# Antibody recognition of a Chloroflexota WYL domain-containing protein

The target is a WYL domain-containing protein from a Chloroflexota bacterium, possibly a single domain of it: MPTIRSKADYEYCLLEILRDARGRVSRVQVYRDFERRYYSSVGGEERTGSSHGGTGPPKWQRGLDDAARRLIINRKVYAPDEDSLEIV

The starting binder is an antibody Fv: VH: QVQLVQSGAEVKETGESLNISCKVSGNTSKYNAISWVRQMPGNGLEWMGRIDLEDSYTNYRPSFQGHVTISADKSTSTAYLQWRSLKASDTAMYYCAREAVKETGGRLTLTPIDIWGQGTMVTVSS VL: EIVMTQSPLTLPVTPGAPASISCRSSQSVQTFSGKYMLDWYLQKPGQSPQLLIYLVSNRFSGVPDRFSGSGSGTDFTLKISRVEAEDVGVYYCMQNLRTDDFGQGTRLEIK

Predicted starting complex, target first:
Amino acid sequence: MPTIRSKADYEYCLLEILRDARGRVSRVQVYRDFERRYYSSVGGEERTGSSHGGTGPPKWQRGLDDAARRLIINRKVYAPDEDSLEIV
Amino acid sequence: QVQLVQSGAEVKETGESLNISCKVSGNTSKYNAISWVRQMPGNGLEWMGRIDLEDSYTNYRPSFQGHVTISADKSTSTAYLQWRSLKASDTAMYYCAREAVKETGGRLTLTPIDIWGQGTMVTVSS
Amino acid sequence: EIVMTQSPLTLPVTPGAPASISCRSSQSVQTFSGKYMLDWYLQKPGQSPQLLIYLVSNRFSGVPDRFSGSGSGTDFTLKISRVEAEDVGVYYCMQNLRTDDFGQGTRLEIK
């Protein structure tokens, strides 16, 4: 797996997690599954906090959130409720 | 409160280029996606494609891929529909329409397509 | 691409009478969580389309309660309990599970 940092990288990873789940997955479980599967491939910048000074949630969480938004708009992912995602 | 305002009617000749616009105004959601919808004279509605105004991520109905270009300017909240070379068969009413992804506390909710522009009539003569 | 087929294509109705419009999808529009991604629009003469119903049965803000939607599987119905003159126009169903696909439209007329 190449280094994860691009929009397409996050979309690929999110789609793989959701396809394997065959149903709805909570947002928290998406982060846990991503970390379990892909953290060793996450680029150094993407591991740092999203707030000033490198604190706050890791940037890769924002990367997944942005990927979810794009995939929902593109009809590849559905949000059945505010806390869950599923493959279309 | 939220409005989609489209550019005015166009009368063009075959082979000319054209760029029509759709501006989102008012108190908008954080993320907006704009669809373009064609209505040929006497015919129904046909979805052409959609653009995410935040990062210009675009998708097309395959039959329109390569025939039109959908683009956006985030700073003005404006989407565009562009032709490099118009054909007589491009004569139609073109609507833009908005759906939003609302974000509350990290949660995402997709609205239906709830707001439509007034339409832009494009007439292409031979 | 999902083909959306409406019937009838033209629906003449006596004022005050009920109306029913059918929409059928060529394949499922259901999500894994069981929701049907099916919306209804009205285009009044000379106007832009407007949303009436989303997710099969939810009336959009400002839509009168004489409009109702139902359906499941691949078969969906829009009903108007008492047609009024202002209801004249073309009604479209649309699926938005995969891409966005409109039905061909049903023209409601007063006879």

The site has a helical part and a loop part. The helical part presents the basic residues Lys7, Arg27, Arg69 and Arg70 together with Ile72, Ile73 and Asn74. The loop part runs from Arg75 and Lys76, through Tyr78 and Pro80, to the acidic Glu82, Asp83 and Glu86 and the terminal Ile87 and Val88. In the starting model, the heavy chain covers the helical surface and the light chain lies along the loop.

Numbering is sequential along each chain. Antibody residues are marked heavy or light, and all others belong to the target. Each step is compared with the incumbent, the best design so far. All structures and outcomes are computed, and none has been measured.

## The CDR-H2 edge and the target's terminal loop

The first swap, heavy Y57E, is predicted to be advantageous and gives a new incumbent. Heavy Tyr57 rests against Arg70 and Asn74, whereas the glutamate forms a salt bridge with Lys76. Nearby, heavy Asp52 gains a hydrogen bond to Asn74, and heavy Arg50 trades its contacts with Ile73 for one with Arg75. An acid plausibly suits this basic edge better than an aromatic ring does.

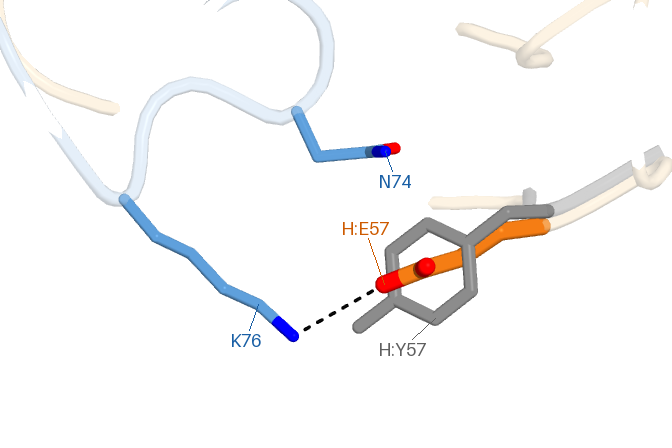
Heavy Y57E beside target Asn74 and Lys76, with the old side chain in gray laid onto the new pose, the new one in orange and target residues in blue. Throughout, dashed lines are the polar contacts of just the one model drawn; the text goes by what most predictions agree on, which may be fewer bonds.

Heavy L108W and light F32R, made together, are predicted to be tolerated, and the incumbent stays. Heavy Leu108 touches Arg69 and Ile72; tryptophan keeps Ile72 and spreads to Arg27, Ala68 and the stretch from Glu82 to Leu85. Light Arg32 preserves the phenylalanine's contacts with Glu86 and Ile87 and adds a hydrogen bond to the Ile87 backbone. The Lys76 salt bridge is lost, however, and gains and losses may cancel.

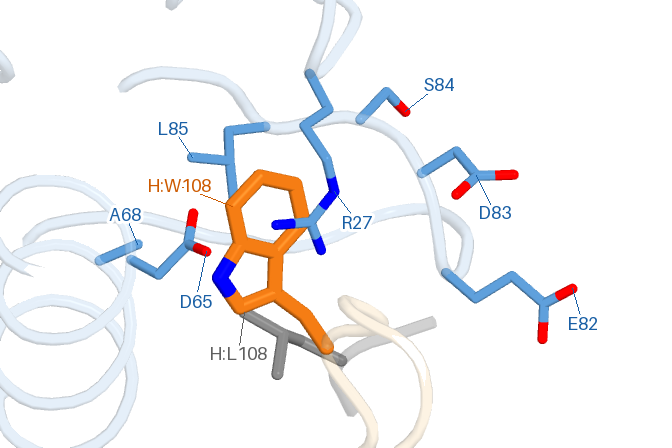
Heavy L108W with target Arg27, Ala68 and Glu82 to Leu85.

Light S33Y is predicted to be severely damaging and is discarded. Light Ser33 sits against Pro80 and hydrogen-bonds to Glu86 through both its backbone and its hydroxyl. With tyrosine, the complex cannot be placed reliably, so its contacts are unknown. A likely reading is that the ring is too large for this space and holds its hydroxyl too far out to replace the serine's.

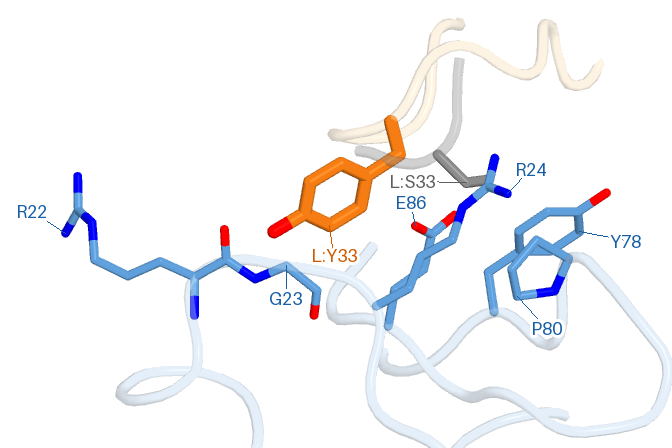
Light S33Y with target Arg22 to Arg24, Tyr78, Pro80 and Glu86.

Next door, light F32I is predicted to be neutral and is not retained. Like phenylalanine, isoleucine lies against Ile87 and bonds to Glu86 through its backbone, and it also touches Gly23. Because that hydrogen bond needs no particular side chain, the aromatic ring appears dispensable.

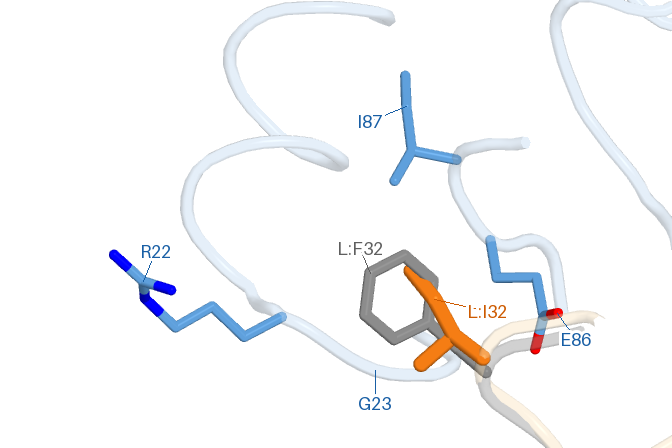
Light F32I with target Arg22, Gly23, Glu86 and Ile87.

## Arg75 and the flanking loops

Heavy E99M is predicted to be damaging, so the glutamate remains. Heavy Glu99 forms a salt bridge with Arg75, and methionine can only lie alongside that arginine. Heavy Ala33 and heavy Leu110 also lose touch with Ile73. An arginine enclosed by an interface generally needs countercharge, which probably explains why a neutral chain of similar length is a poor substitute.

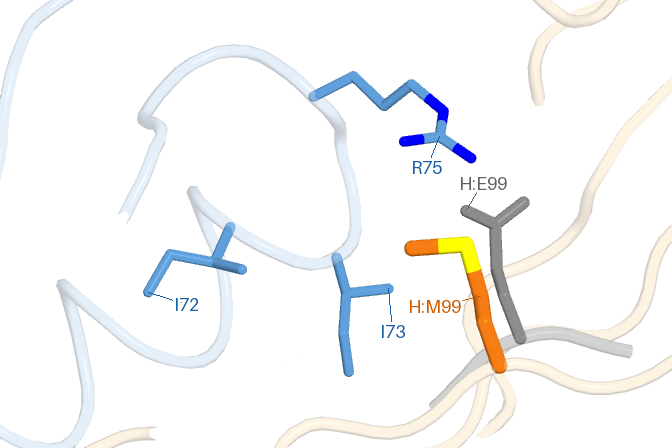
Heavy E99M with target Ile72, Ile73 and Arg75.

For heavy R50W, the prediction is strongly damaging, and the swap is dropped. Heavy Arg50 lies against Arg75, bringing like charges together. Tryptophan keeps the contact and removes that apparent repulsion, while a salt bridge from heavy Glu103 to Arg27 disappears. These changes hardly explain so large a loss. The rigid indole may fit badly, or the arginine may help organize the antibody's neighbouring acids.

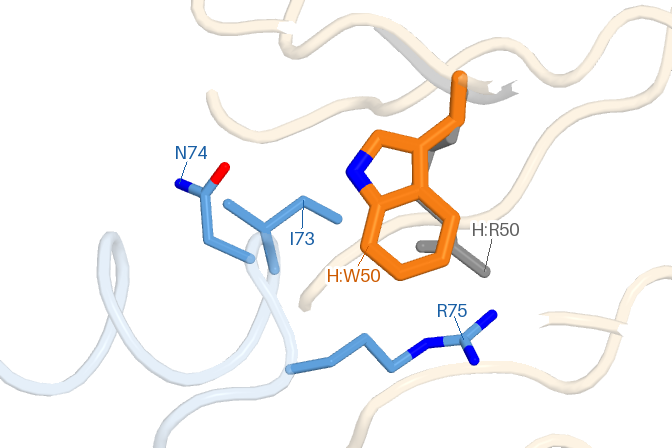
Heavy R50W with target Ile73, Asn74 and Arg75.

Light F32Y is predicted to be tolerated, leaving the incumbent unchanged. Tyrosine maintains the backbone bond to Glu86 and the contact with Ile87, and extends to Arg22 and Gly23. As with isoleucine, touching more of this rim brings no evident benefit.

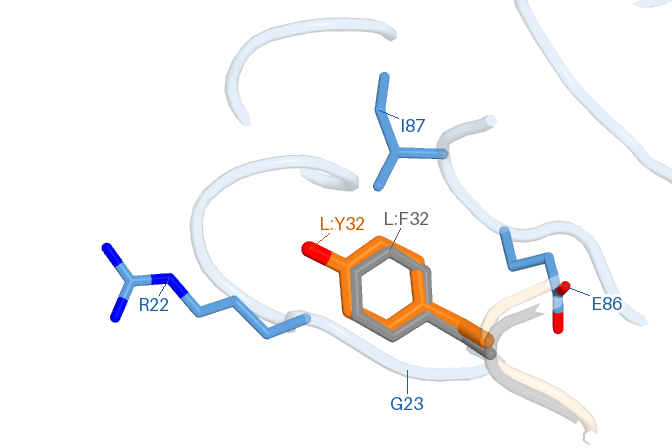
Light F32Y with target Arg22, Gly23, Glu86 and Ile87.

The pairing of heavy G106Y with light M37L is predicted to be damaging, and neither is kept. Heavy Tyr106 retains the glycine's backbone hydrogen bond to Arg27 and adds side-chain contact with it. Light Leu37 meets Tyr78, as the methionine does. Elsewhere, heavy Tyr31 loses Arg70 and heavy Arg107 exchanges contact with Asp81 for a salt bridge to Glu82. Lost glycine flexibility or a poorer fit by the branched leucine could be responsible, but the effects cannot be separated.

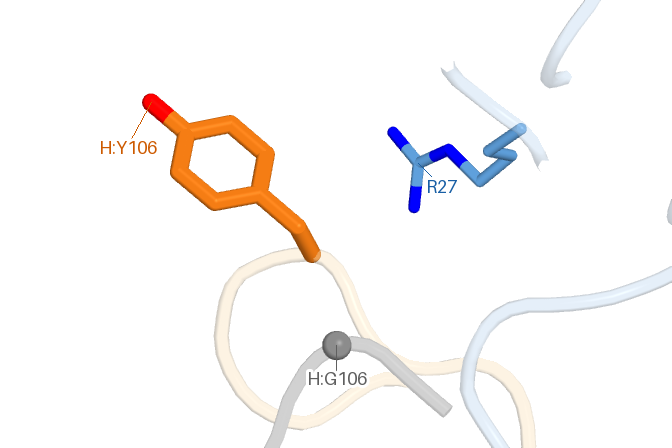
Heavy G106Y beside target Arg27.

## The helical face from Arg69 to Asn74

Heavy Y31E is predicted to be damaging and is set aside. The tyrosine lies across Arg69 and Arg70. Glutamate makes a salt bridge with Arg69 but gives up Arg70, while heavy Asp52 loses its bond to Asn74 and heavy Glu57 its bridge to Lys76. A broad ring seems to serve this position better than a charge, even though the surface beneath is basic.

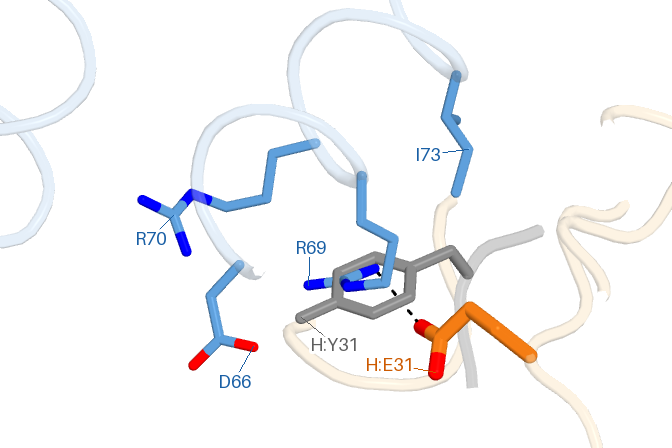
Heavy Y31E with target Asp66, Arg69, Arg70 and Ile73.

A large predicted loss makes heavy A33L highly damaging, and the alanine stays. Both side chains touch Ile73, but with leucine the surroundings rearrange. Heavy Tyr31 leaves Arg70, heavy Arg50 leaves Arg75, and heavy Asp52 turns from Asn74 to Arg69. New polar contacts do not compensate. The extra bulk probably keeps the helix from settling against the heavy chain.

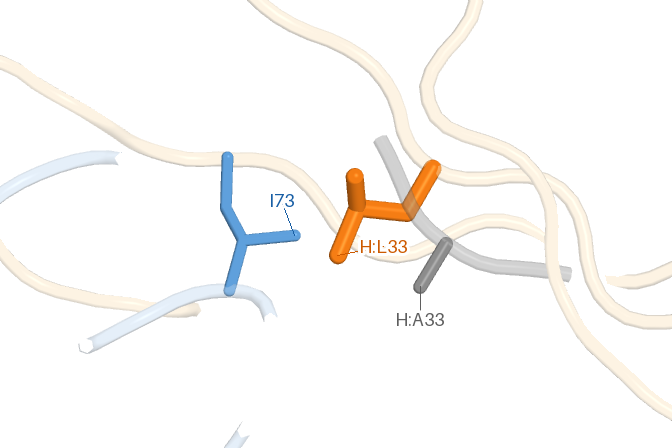
Heavy A33L beside target Ile73.

Heavy D55E is predicted to be advantageous and is carried into a new incumbent. Heavy Asp55, although it forms salt bridges in the starting model, has no consistent partner in the design carrying heavy Glu57. Glutamate reaches Lys7 to form a salt bridge and leans on Arg70. In addition, heavy Tyr31 gains Ile73 and heavy Glu57 hydrogen-bonds to Asn74. Since the charge is unchanged, the benefit likely comes from the reach of an extra methylene group.

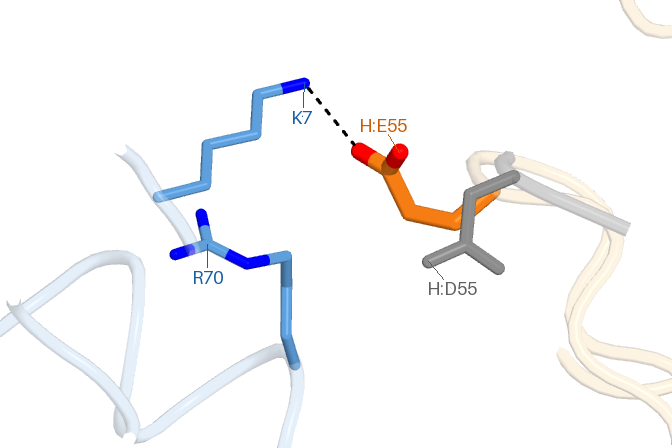
Heavy D55E with target Lys7 and Arg70.

Heavy Y31H is predicted to be damaging and is not adopted. Histidine touches Arg69, Arg70 and Ile73 just as tyrosine does, yet the heavy Asp52 bond to Asn74 and the heavy Glu57 bridge to Lys76 vanish, as they do with glutamate here. The larger tyrosine ring may hold the helix in a position that suits CDR-H2.

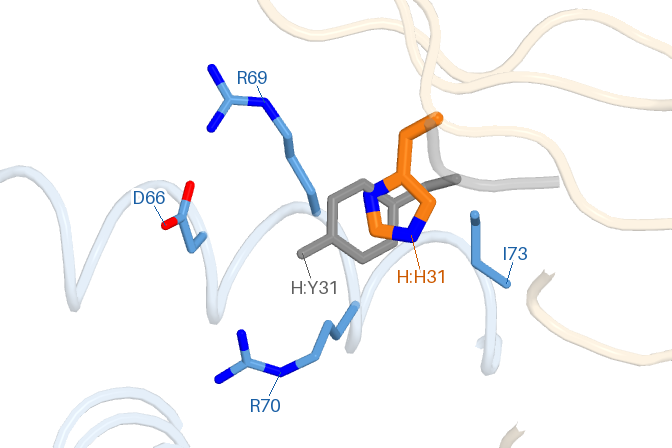
Heavy Y31H with target Asp66, Arg69, Arg70 and Ile73.

Shortening an acid through heavy E57D is predicted to be tolerated, and the incumbent keeps its glutamate. Heavy Glu57 hydrogen-bonds to Asn74 and pairs with Lys76, whereas aspartate only grazes Asn74. The salt bridge is therefore apparently not essential. The earlier gain at this position may owe more to general charge complementarity, or to removal of the tyrosine.

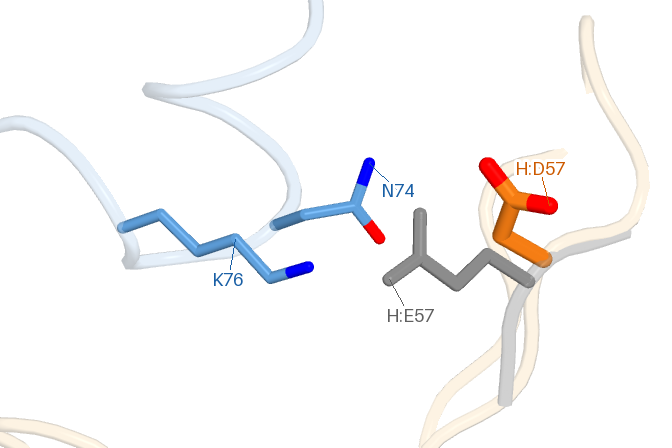
Heavy E57D with target Asn74 and Lys76.

Heavy A33G is predicted to be neutral, so the alanine is retained. Without the methyl group, contact with Ile73 becomes marginal. Heavy Tyr31 shifts from Ile73 toward Asp66, and heavy Arg50 bonds to the Ile73 backbone. Taken with the leucine result, this suggests that smallness matters more here than the contact itself.

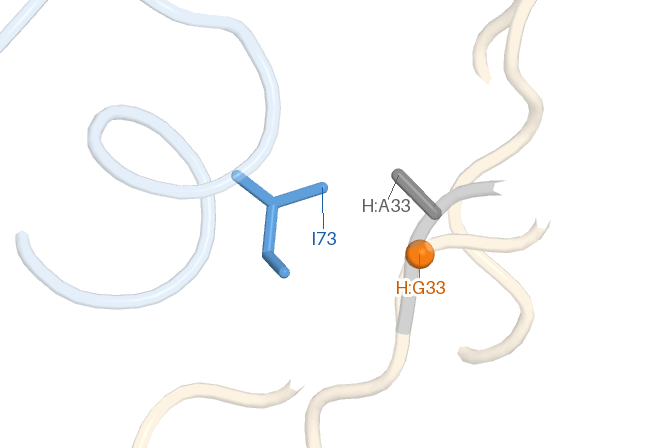
Heavy A33G beside target Ile73.

## CDR-H3 and the tip of CDR-L1

Combining heavy L108P with light F32L is predicted to be advantageous, and both swaps enter the incumbent. Proline keeps the leucine's contacts with Arg27, Arg69 and Ile72 and adds a backbone hydrogen bond to Arg27. Along the same loop, heavy Glu103 and heavy Gly106 engage Arg69, and heavy Thr104 meets Glu82. Light Leu32 keeps Glu86 and Ile87 but lets go of Arg22. Proline may restrain CDR-H3 in a favorable shape, although neither swap is tested alone and the gain belongs to the pair.

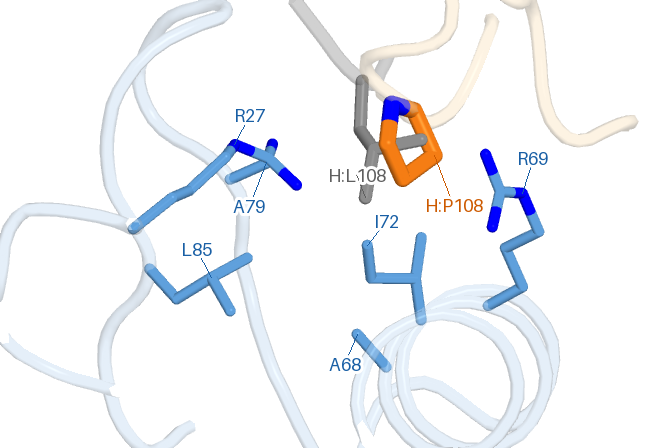
Heavy L108P with target Arg27, Ala68, Arg69, Ile72, Ala79 and Leu85.

Heavy I113S is predicted to be tolerated and is not carried forward. The isoleucine only brushes Arg75, and serine makes no lasting contact with the target, though light Arg98 gains a backbone bond to Arg75. This position seems to contribute little directly.

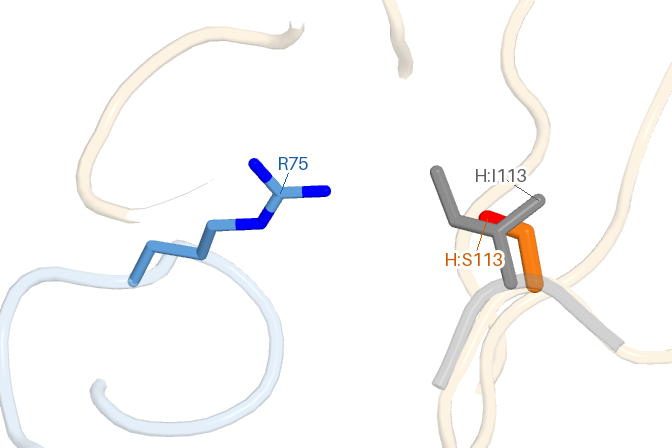
Heavy I113S near target Arg75.

Light L32V is predicted to make no appreciable difference, and the leucine stays. Valine loses Ile87, touches Gly23 and Glu86 instead, and preserves the backbone hydrogen bond to Glu86. That bond persists with every side chain tried here, which may explain the position's tolerance.

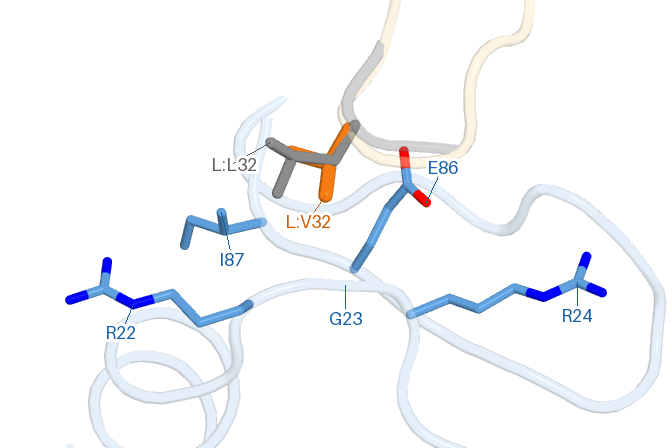
Light L32V with target Arg22 to Arg24, Glu86 and Ile87.

## The resulting interface

The best design overall carries heavy D55E, Y57E and L108P with light F32L: VH: QVQLVQSGAEVKETGESLNISCKVSGNTSKYNAISWVRQMPGNGLEWMGRIDLEESETNYRPSFQGHVTISADKSTSTAYLQWRSLKASDTAMYYCAREAVKETGGRPTLTPIDIWGQGTMVTVSS VL: EIVMTQSPLTLPVTPGAPASISCRSSQSVQTLSGKYMLDWYLQKPGQSPQLLIYLVSNRFSGVPDRFSGSGSGTDFTLKISRVEAEDVGVYYCMQNLRTDDFGQGTRLEIK

It is predicted to be far better than the starting antibody, and its interface is modelled with confidence.

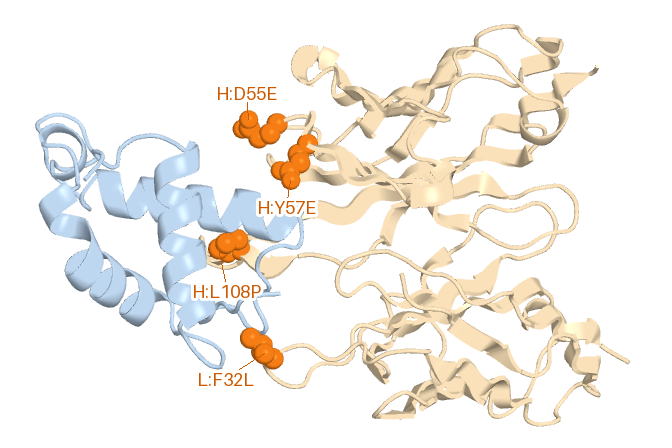
The whole final complex, with the target in pale blue, the binder in pale orange and side chains that differ from the start as orange spheres.

The predictions favor a binder that meets the target's basic residues with well-placed acids. Heavy Glu99 pairs with Arg75, joined by light Asp100, and heavy position 55 does better with a glutamate long enough to reach Lys7. Either acid serves at heavy position 57, near Lys76. On the helix, the preference is for tyrosine at heavy position 31, lying across Arg69, Arg70 and Ile73, and for alanine or glycine at heavy position 33.

Toward the loop, the models favor a small hydrogen-bonding residue, light Ser33, beside Pro80 and Glu86. Light position 32 supplies a backbone bond and accepts varied side chains. Heavy Pro108 is favored against Arg27, Arg69 and Ile72, on evidence shared with light Leu32.

The changes that the predictions disfavor most are bulky side chains at heavy position 33 or light position 33, and tryptophan in place of heavy Arg50. They also argue against neutralizing heavy Glu99, replacing heavy Tyr31 with glutamate or histidine, and combining heavy G106Y with light M37L.